Scientist: A tryptophan stands out on a strand of our target, a transcriptional regulator, or possibly one domain of it. The target sequence is: MCCLLDALSETQGEWRHGYDLMKATGLLSGTLYPLLMRMTEQGLVEAEWREPAQPGRPARHAYRLTSAGTALARDLAGSAPGQPFKGALA

The starting antibody Fv, numbered sequentially along each chain, is: VH: EVQLQESGAELVRPGTSVKMSCKAAGYTIEKLIIGWVKQRPGHGLEWIGDIFFGDGNTNYNEKFKGKATLTADTSSSTAYMQLSSLTSEDSALYYCARGDFDSLGIMDYWGQGTLVTVSA VL: DIVMTQSPASLSASVGETVTITCRASENINTLLTWYQQKQGKSPQLLVYNAKTLYEGVPSRFSGSGSGTQFSLKINSLQPEDFGSYYCQHIYFFPRTFGTGTKLEIK

Co-folded model of the target and the binder:
Amino acid sequence: MCCLLDALSETQGEWRHGYDLMKATGLLSGTLYPLLMRMTEQGLVEAEWREPAQPGRPARHAYRLTSAGTALARDLAGSAPGQPFKGALA
Amino acid sequence: EVQLQESGAELVRPGTSVKMSCKAAGYTIEKLIIGWVKQRPGHGLEWIGDIFFGDGNTNYNEKFKGKATLTADTSSSTAYMQLSSLTSEDSALYYCARGDFDSLGIMDYWGQGTLVTVSA
Amino acid sequence: DIVMTQSPASLSASVGETVTITCRASENINTLLTWYQQKQGKSPQLLVYNAKTLYEGVPSRFSGSGSGTQFSLKINSLQPEDFGSYYCQHIYFFPRTFGTGTKLEIK
Repeated sequence: MCCLLDALSETQGEWRHGYDLMKATGLLSGTLYPLLMRMTEQGLVEAEWREPAQPGRPARHAYRLTSAGTALARDLAGSAPGQPFKGALA
Repeated sequence: EVQLQESGAELVRPGTSVKMSCKAAGYTIEKLIIGWVKQRPGHGLEWIGDIFFGDGNTNYNEKFKGKATLTADTSSSTAYMQLSSLTSEDSALYYCARGDFDSLGIMDYWGQGTLVTVSA
Repeated sequence: DIVMTQSPASLSASVGETVTITCRASENINTLLTWYQQKQGKSPQLLVYNAKTLYEGVPSRFSGSGSGTQFSLKINSLQPEDFGSYYCQHIYFFPRTFGTGTKLEIK
């Protein structure tokens, strides 16, 4: 199972930044961003540029589930509590 | 205010290696990305690669794999680039630039550059 | 690798003129395009990110536009401090290649 779907599901409707998602999932940065990009291309995640960490810095990229992503997360929560690939990425 | 301090100019011989530094100040180190860029006189900018302090992840332009090695020391907030097997083609100005992990590493502040001159 | 091609390679213009610089990507990069300004003898500086968003402190006479594979940087009413070189760069995928560059000179 994709632990990224679980992390995004915990805060449905809230925008999450990549660093927080990295910490919440335990994924390495080299795995996290390609996965987010792929999920965005598949219409499961939406991304938006939002307020910077402090004035004078570039905006931050934030993520949340789409309706399709939310539906997928619900389906997987009912049938697949964990996936072996989570351990293989650590 | 966040600043980048690059190491000083280097005059080196062909076939040797050089290691330059880029010290970041006043930034949240765990979210810091340092990118490295080559500029030769009369040429444009070439992206070499970057390094993320949060987990040590590196990304390289394939053109520079084997030439450049990127490392970071979190305790000193310093990123390093080593260039190996130097030739005259490596004579250039080398910039480090800072980006935020959450801003996809957009380089919003650049160091002054380290001039490397490779001379027989 | 995604190839970024800028045009023109150089141009001359007078203070007060309006100029447009273009950047073409060999593949769709959505809006993940940055513009940098490099004044002679200085480090590059961030000008625009996400194709259209001005970095803080950048004068409103600069504007970015485009998406996909075609992008433009427009400078209205050129000022003396605007002369130098301009580079686009994509951040869509690795390597994060720069455009070929545009040199803007005083006429």

Colleague: That is the target's Trp49, in a site that also includes helices and a loop running from Gly56 to Ala59. All structures and effects here come from computation, not experiment.

Scientist: Is the predicted effect of phenylalanine in place of heavy-chain Lys31 positive, negative or null?

Colleague: Essentially null, so the baseline, our best design so far, stays. Either side chain lies against the target's Tyr19. Removing the positive charge near its Arg60 brings no evident benefit.

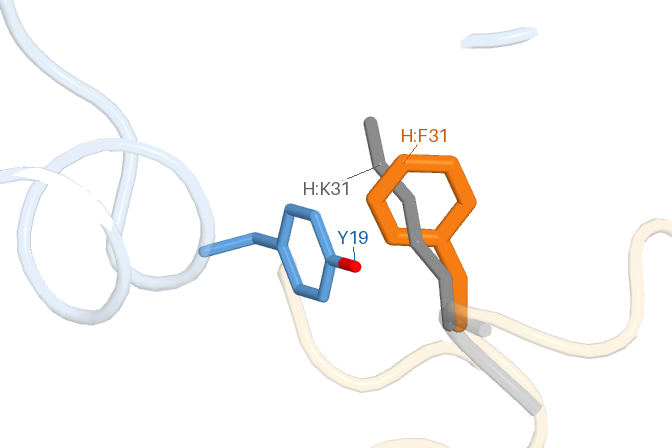
Phenylalanine in place of heavy-chain Lys31 beside target Tyr19, with the old side chain gray, the new one orange and the target blue. Dashes in these pictures mark polar contacts in a single prediction; the description keeps to bonds found in a majority of the models.

Scientist: Would serine in place of heavy-chain Asn57, with arginine in place of heavy-chain Ile106, hurt the modelled grip?

Colleague: Yes, badly, and no reliable pose emerges. Asn57 only grazes the target, while Ile106 rests against its Trp49. A long, charged side chain may fit poorly there, but either substitution could be responsible.

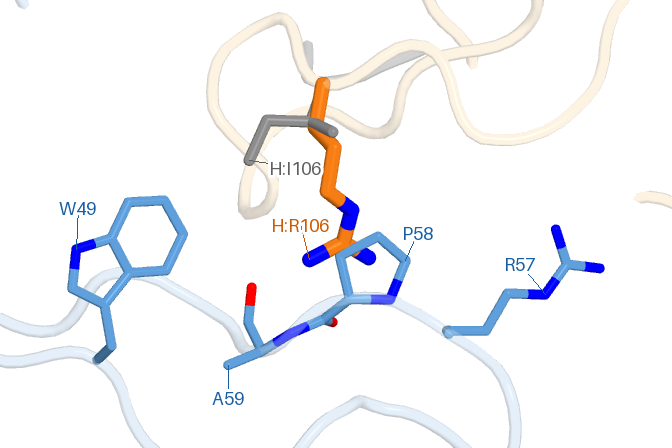
Arginine in place of heavy-chain Ile106, overlaid on the earlier pose, near target Trp49 and Arg57 to Ala59.

Scientist: Does glutamate in place of heavy-chain Asp108, with arginine in place of light-chain Tyr92, enhance predicted affinity?

Colleague: Yes, and this candidate becomes the baseline. Glu108 keeps the salt bridge to the target's Arg57 and, being longer, also lies along that side chain. Arg92 turns a hydrogen bond with the target's Glu41 into a salt bridge. Both are plausible gains, but they arrive together.

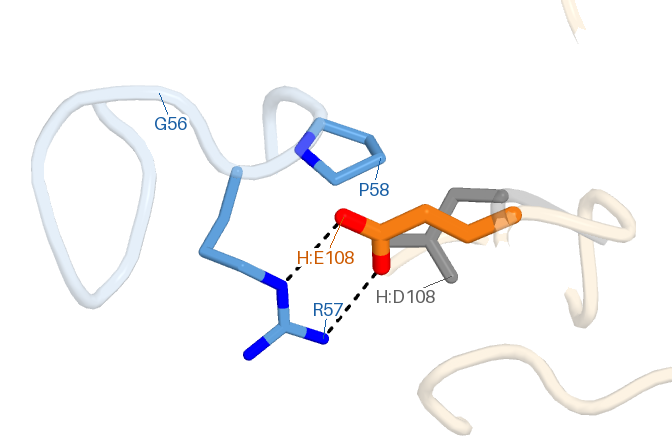
Glutamate in place of heavy-chain Asp108 beside target Gly56, Arg57 and Pro58.

Scientist: What would you anticipate from leucine in place of heavy-chain Phe52?

Colleague: A predicted improvement, which is carried forward. Phenylalanine touches the target's Tyr19, Met22 and Ser29, whereas leucine keeps only Met22. However, heavy-chain Phe101 now reaches the target's Met22 and Leu32, so the smaller residue may let its neighbor settle in.

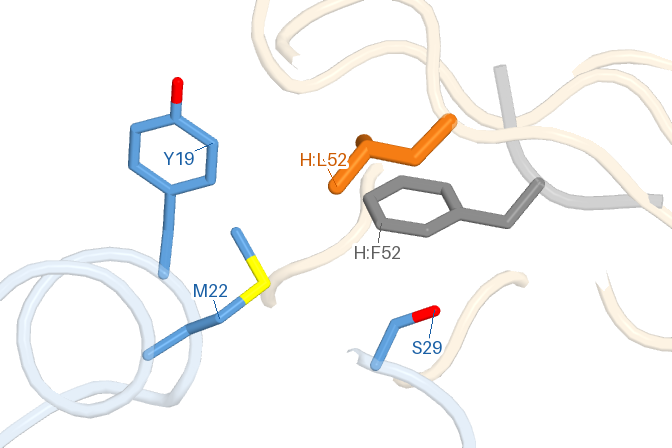
Leucine in place of heavy-chain Phe52 among target Tyr19, Met22 and Ser29.

Scientist: Would you expect aspartate in place of both heavy-chain Asn57 and light-chain Phe93 to help engagement?

Colleague: Yes, it should help, and both join the baseline. Where asparagine only brushes the target's Leu28 and Ser29, Asp57 nestles against them and hydrogen-bonds to the serine, including its backbone. Asp93 skims the target's Pro34, where phenylalanine has no lasting contact. Salt bridges also appear from heavy-chain Asp55 to target Lys23 and from heavy-chain Asp100 to target Arg57. The credit cannot be divided.

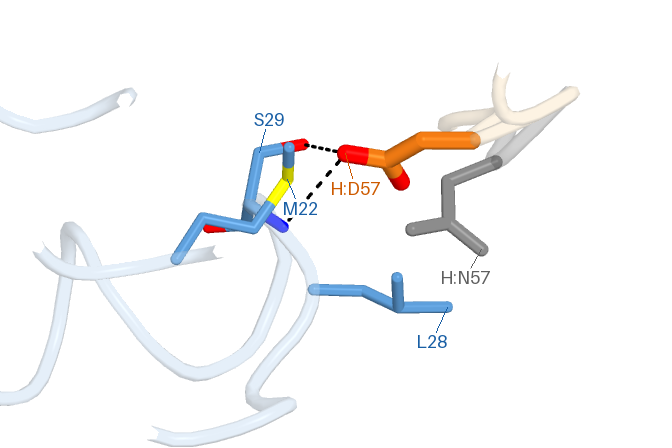
Aspartate in place of heavy-chain Asn57 near target Met22, Leu28 and Ser29.

Scientist: What is the computed effect of aspartate in place of light-chain Arg92?

Colleague: About null, so arginine stays. The salt bridge with the target's Glu41 gives way to neighboring negative charges, but light-chain Asn30 gains a hydrogen bond to that glutamate. This may compensate, and the bridge looks dispensable.

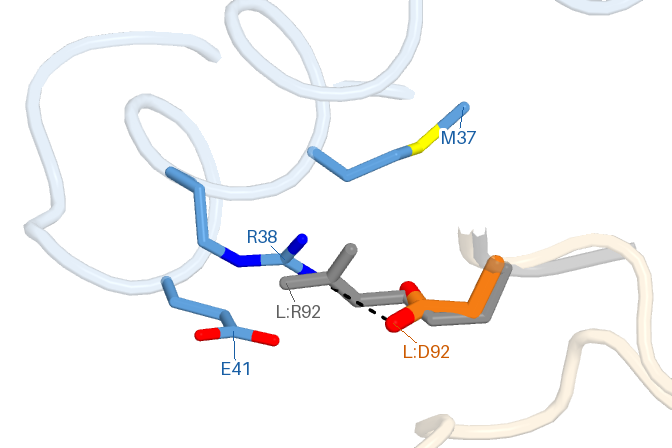
Aspartate in place of light-chain Arg92 near target Met37, Arg38 and Glu41.

Scientist: Would lysine in place of light-chain Asp93 hurt the grip?

Colleague: Yes, it is predicted to weaken binding. Only a faint touch on the target's Pro34 is lost locally, but the heavy-chain Asp55 and Asp100 salt bridges also vanish. The effect may be indirect, and the local contacts don't explain it.

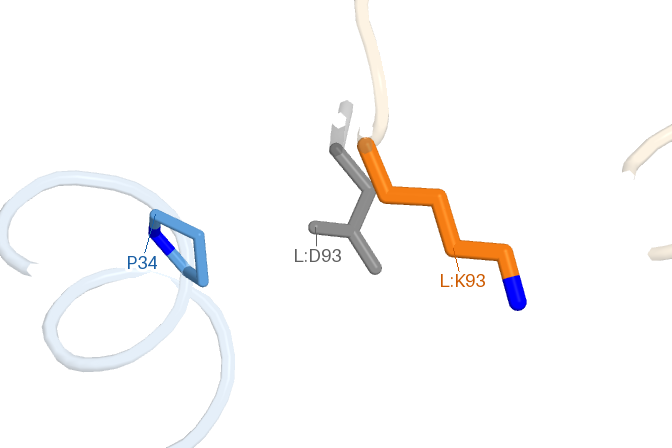
Lysine in place of light-chain Asp93 near target Pro34.

Scientist: Does asparagine in place of heavy-chain Lys31, with phenylalanine in place of heavy-chain Leu52, enhance predicted affinity?

Colleague: No, it is greatly diminished. Asn31 nearly loses the target's Tyr19. Phe52 regains its old contacts, but heavy-chain Asp57 loses its hydrogen bonds to target Ser29, and the bridge to target Lys23 goes. That fits the earlier preference for leucine, though Asn31 may contribute.

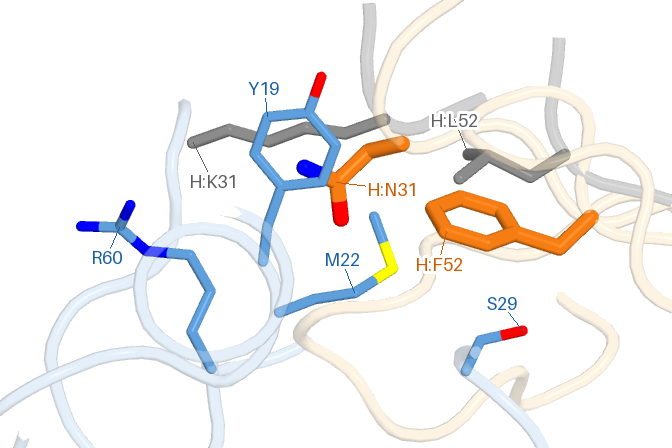
Phenylalanine in place of heavy-chain Leu52 and asparagine in place of heavy-chain Lys31, near target Tyr19, Met22, Ser29 and Arg60.

Scientist: What would you anticipate from tryptophan in place of heavy-chain Glu108, with isoleucine in place of light-chain Asp93?

Colleague: Essentially no predicted change, so neither is kept. Trp108 gives up the salt bridge but covers the target's Arg57 and Pro58, and its broad ring may make up for the lost charge. Ile93 makes no lasting contact.

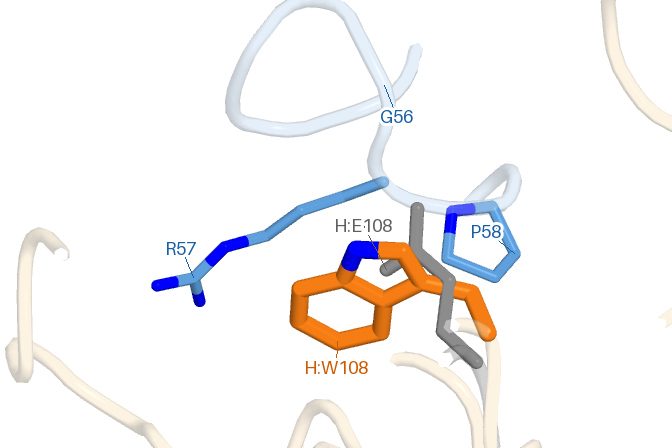
Tryptophan in place of heavy-chain Glu108 beside target Gly56, Arg57 and Pro58.

Scientist: Would you expect methionine in place of light-chain Asn50, with glutamine in place of light-chain Glu56, to help?

Colleague: No, the pair should hinder engagement. Met50 still touches the target's Trp49 but loses asparagine's hydrogen bond to it. Gln56 keeps the contact with target Gly56, so the lost bond is the likelier, though unproven, cause.

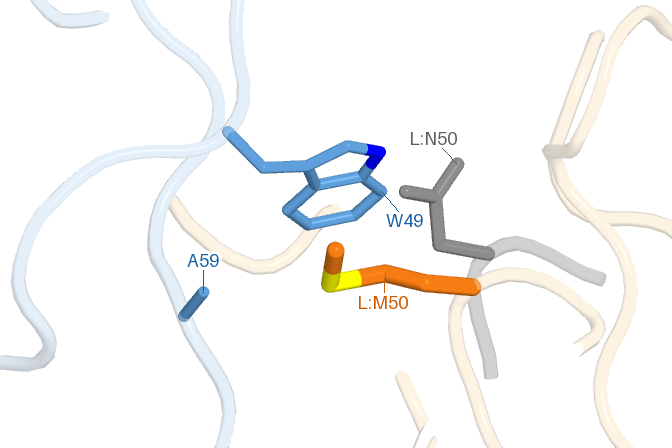
Methionine in place of light-chain Asn50 near target Trp49 and Ala59.

Scientist: Is histidine in place of heavy-chain Asp55 positive, negative or null in the predictions?

Colleague: Null, or nearly so, and aspartate stays. Histidine trades the salt bridge with the target's Lys23 for contact with its Met22, apparently an even exchange.

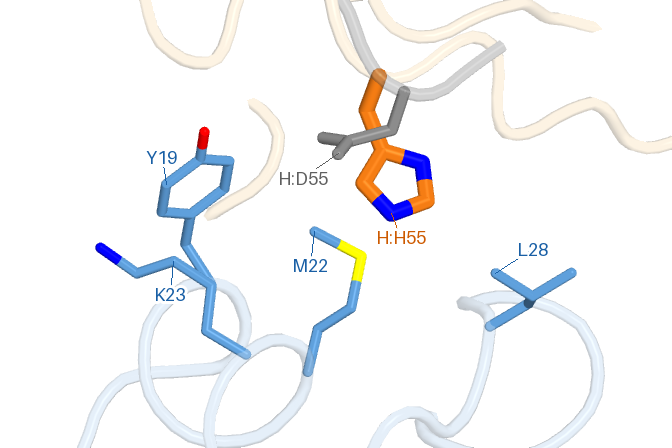
Histidine in place of heavy-chain Asp55 near target Tyr19, Met22, Lys23 and Leu28.

Scientist: Would valine in place of heavy-chain Leu104, with tyrosine in place of light-chain Asp93, hurt the modelled grip?

Colleague: Yes, it would weaken it. Leucine spans the target's Tyr33, Met37, Trp49 and His61, while the shorter valine misses Met37 and Trp49. Tyr93 gains contact with target Pro34. An underfilled hydrophobic patch is plausible, though losing Asp93 could also matter.

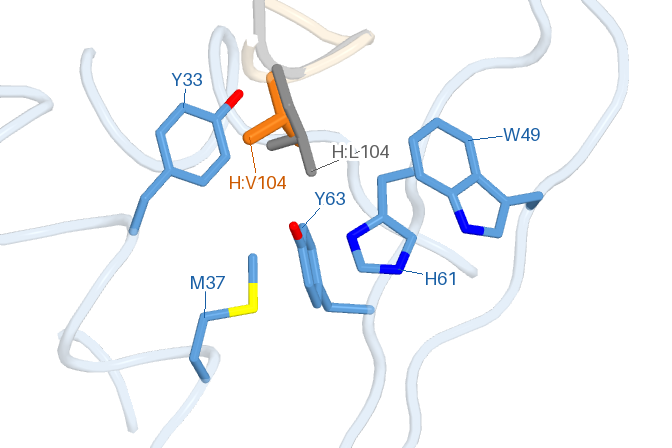
Valine in place of heavy-chain Leu104 among target Tyr33, Met37, Trp49, His61 and Tyr63.

Scientist: Does alanine in place of heavy-chain Leu52 enhance computed affinity?

Colleague: No, it diminishes it. Alanine cannot reach the target's Met22, and heavy-chain Asp57 loses its hydrogen bonds to target Ser29. With phenylalanine also behind leucine, this position seems to want intermediate bulk.

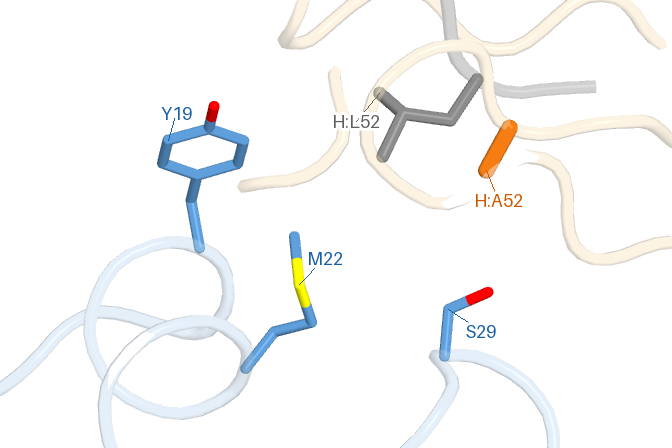
Alanine in place of heavy-chain Leu52 near target Tyr19, Met22 and Ser29.

Scientist: What would you anticipate from serine in place of heavy-chain Glu30, with arginine in place of heavy-chain Glu108?

Colleague: A predicted decline. Ser30 lets go of the target's Tyr19. Arg108 hydrogen-bonds to the backbone of target Gly56, but the salt bridges from heavy-chain positions 100 and 108 to target Arg57 disappear. Since neutral tryptophan seems tolerated, positive charge may be the trouble, although Ser30 clouds the comparison.

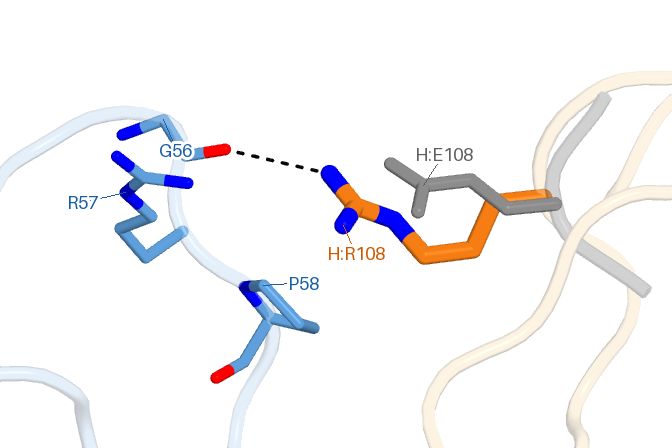
Arginine in place of heavy-chain Glu108 beside target Gly56, Arg57 and Pro58.

Scientist: Would you expect tyrosine in place of heavy-chain Ser103, with tryptophan in place of light-chain Phe94, to help?

Colleague: No, they should hinder engagement severely. Tyr103 lies along the target's Pro58 to Arg60 but loses serine's hydrogen bond to the Ala59 backbone. Trp94 shifts from target Ser29 toward Tyr33. Either larger ring may crowd the interface.

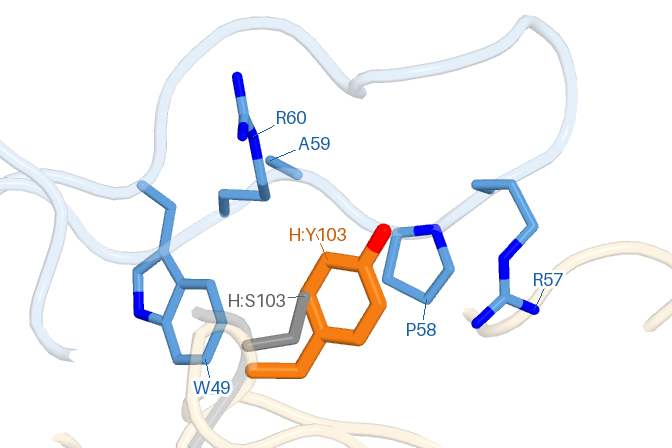
Tyrosine in place of heavy-chain Ser103 near target Trp49 and Arg57 to Arg60.

Scientist: What is the predicted effect of lysine in place of heavy-chain Asn59, with valine in place of light-chain Asn50?

Colleague: Negative. Lys59 exchanges a hydrogen bond to the target's Ser29 for one to its Gly30 backbone. Val50, like methionine, touches target Trp49 without hydrogen-bonding. That repeated loss is suggestive, but neither candidate isolates it.

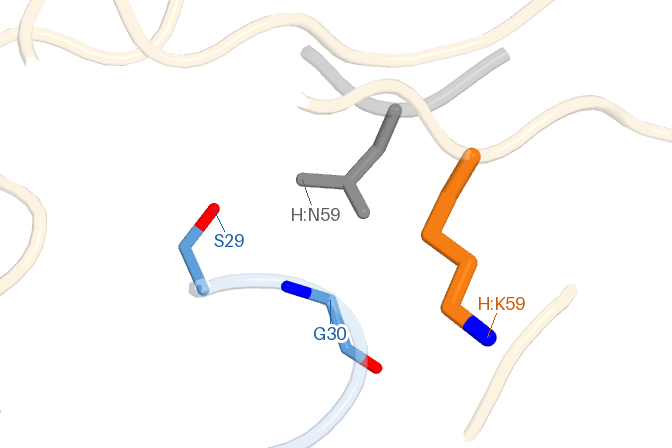
Lysine in place of heavy-chain Asn59 beside target Ser29 and Gly30.

Scientist: Would threonine in place of heavy-chain Asp102 hurt the grip?

Colleague: Yes, predicted binding weakens sharply. Threonine keeps the contacts with the target's His17 and Arg60 and the backbone pairing with its His61, but loses the hydrogen bonds to the backbone of target Gly18 and Tyr19. Those residues begin a helix, where exposed amide groups suit a carboxylate, which probably explains the cost.

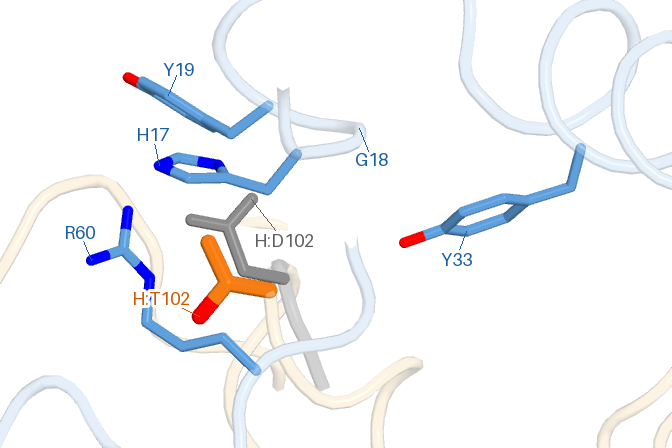
Threonine in place of heavy-chain Asp102 among target His17, Gly18, Tyr19, Tyr33 and Arg60.

Scientist: Does glutamate in place of heavy-chain Asp55, with threonine in place of heavy-chain Ser103, enhance predicted affinity?

Colleague: No, it is comparable, and the baseline stands. Glu55 keeps the bridge to the target's Lys23 and reaches its Tyr19 and Met22. Thr103 touches target Pro58 and Arg60 but loses the Ala59 hydrogen bond. Gains and losses may cancel.

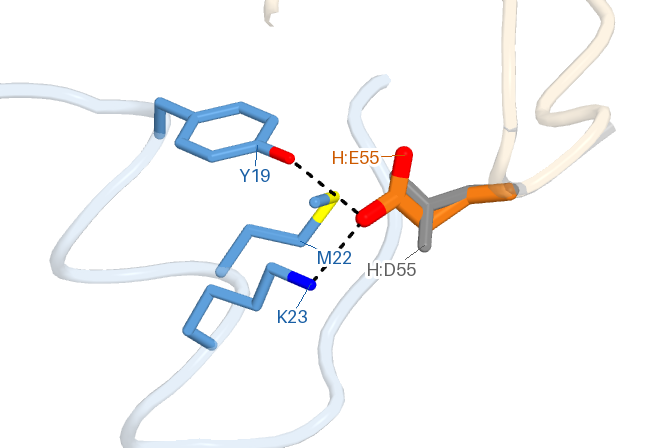
Glutamate in place of heavy-chain Asp55 near target Tyr19, Met22 and Lys23.

Scientist: Which design comes out best overall?

Colleague: The one with heavy-chain Leu52, Asp57 and Glu108 and light-chain Arg92 and Asp93. It is predicted to bind far better than the start, with a confidently modelled interface. Its sequence is: VH: EVQLQESGAELVRPGTSVKMSCKAAGYTIEKLIIGWVKQRPGHGLEWIGDILFGDGDTNYNEKFKGKATLTADTSSSTAYMQLSSLTSEDSALYYCARGDFDSLGIMEYWGQGTLVTVSA VL: DIVMTQSPASLSASVGETVTITCRASENINTLLTWYQQKQGKSPQLLVYNAKTLYEGVPSRFSGSGSGTQFSLKINSLQPEDFGSYYCQHIRDFPRTFGTGTKLEIK

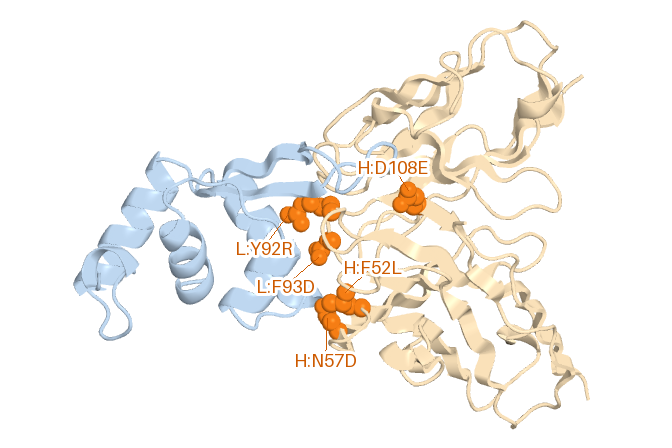
The final complex, with the target pale blue, the binder pale orange and side chains that differ from the start as orange spheres.

Scientist: So what does this target want from a binder?

Colleague: The predictions favor a core built on the third heavy-chain loop: aspartate at 102 against the start of the target's helix, a small residue at 103, and hydrophobic Phe101, Leu104 and Ile106 across the target's Tyr33 and Trp49 region. They favor a medium hydrophobic residue at heavy-chain 52 and, less certainly, hydrogen-bond partners at heavy-chain 57 and 59 for target Ser29 and at light-chain 50 for target Trp49. Glutamate suits heavy-chain 108, while heavy-chain 55 and light-chain 92 tolerate losing their salt bridges.

They disfavor threonine at heavy-chain 102, alanine or phenylalanine at heavy-chain 52, and lysine at light-chain 93. On the evidence of paired substitutions only, they also argue against arginine at heavy-chain 106 or 108 and larger rings at heavy-chain 103 or light-chain 94.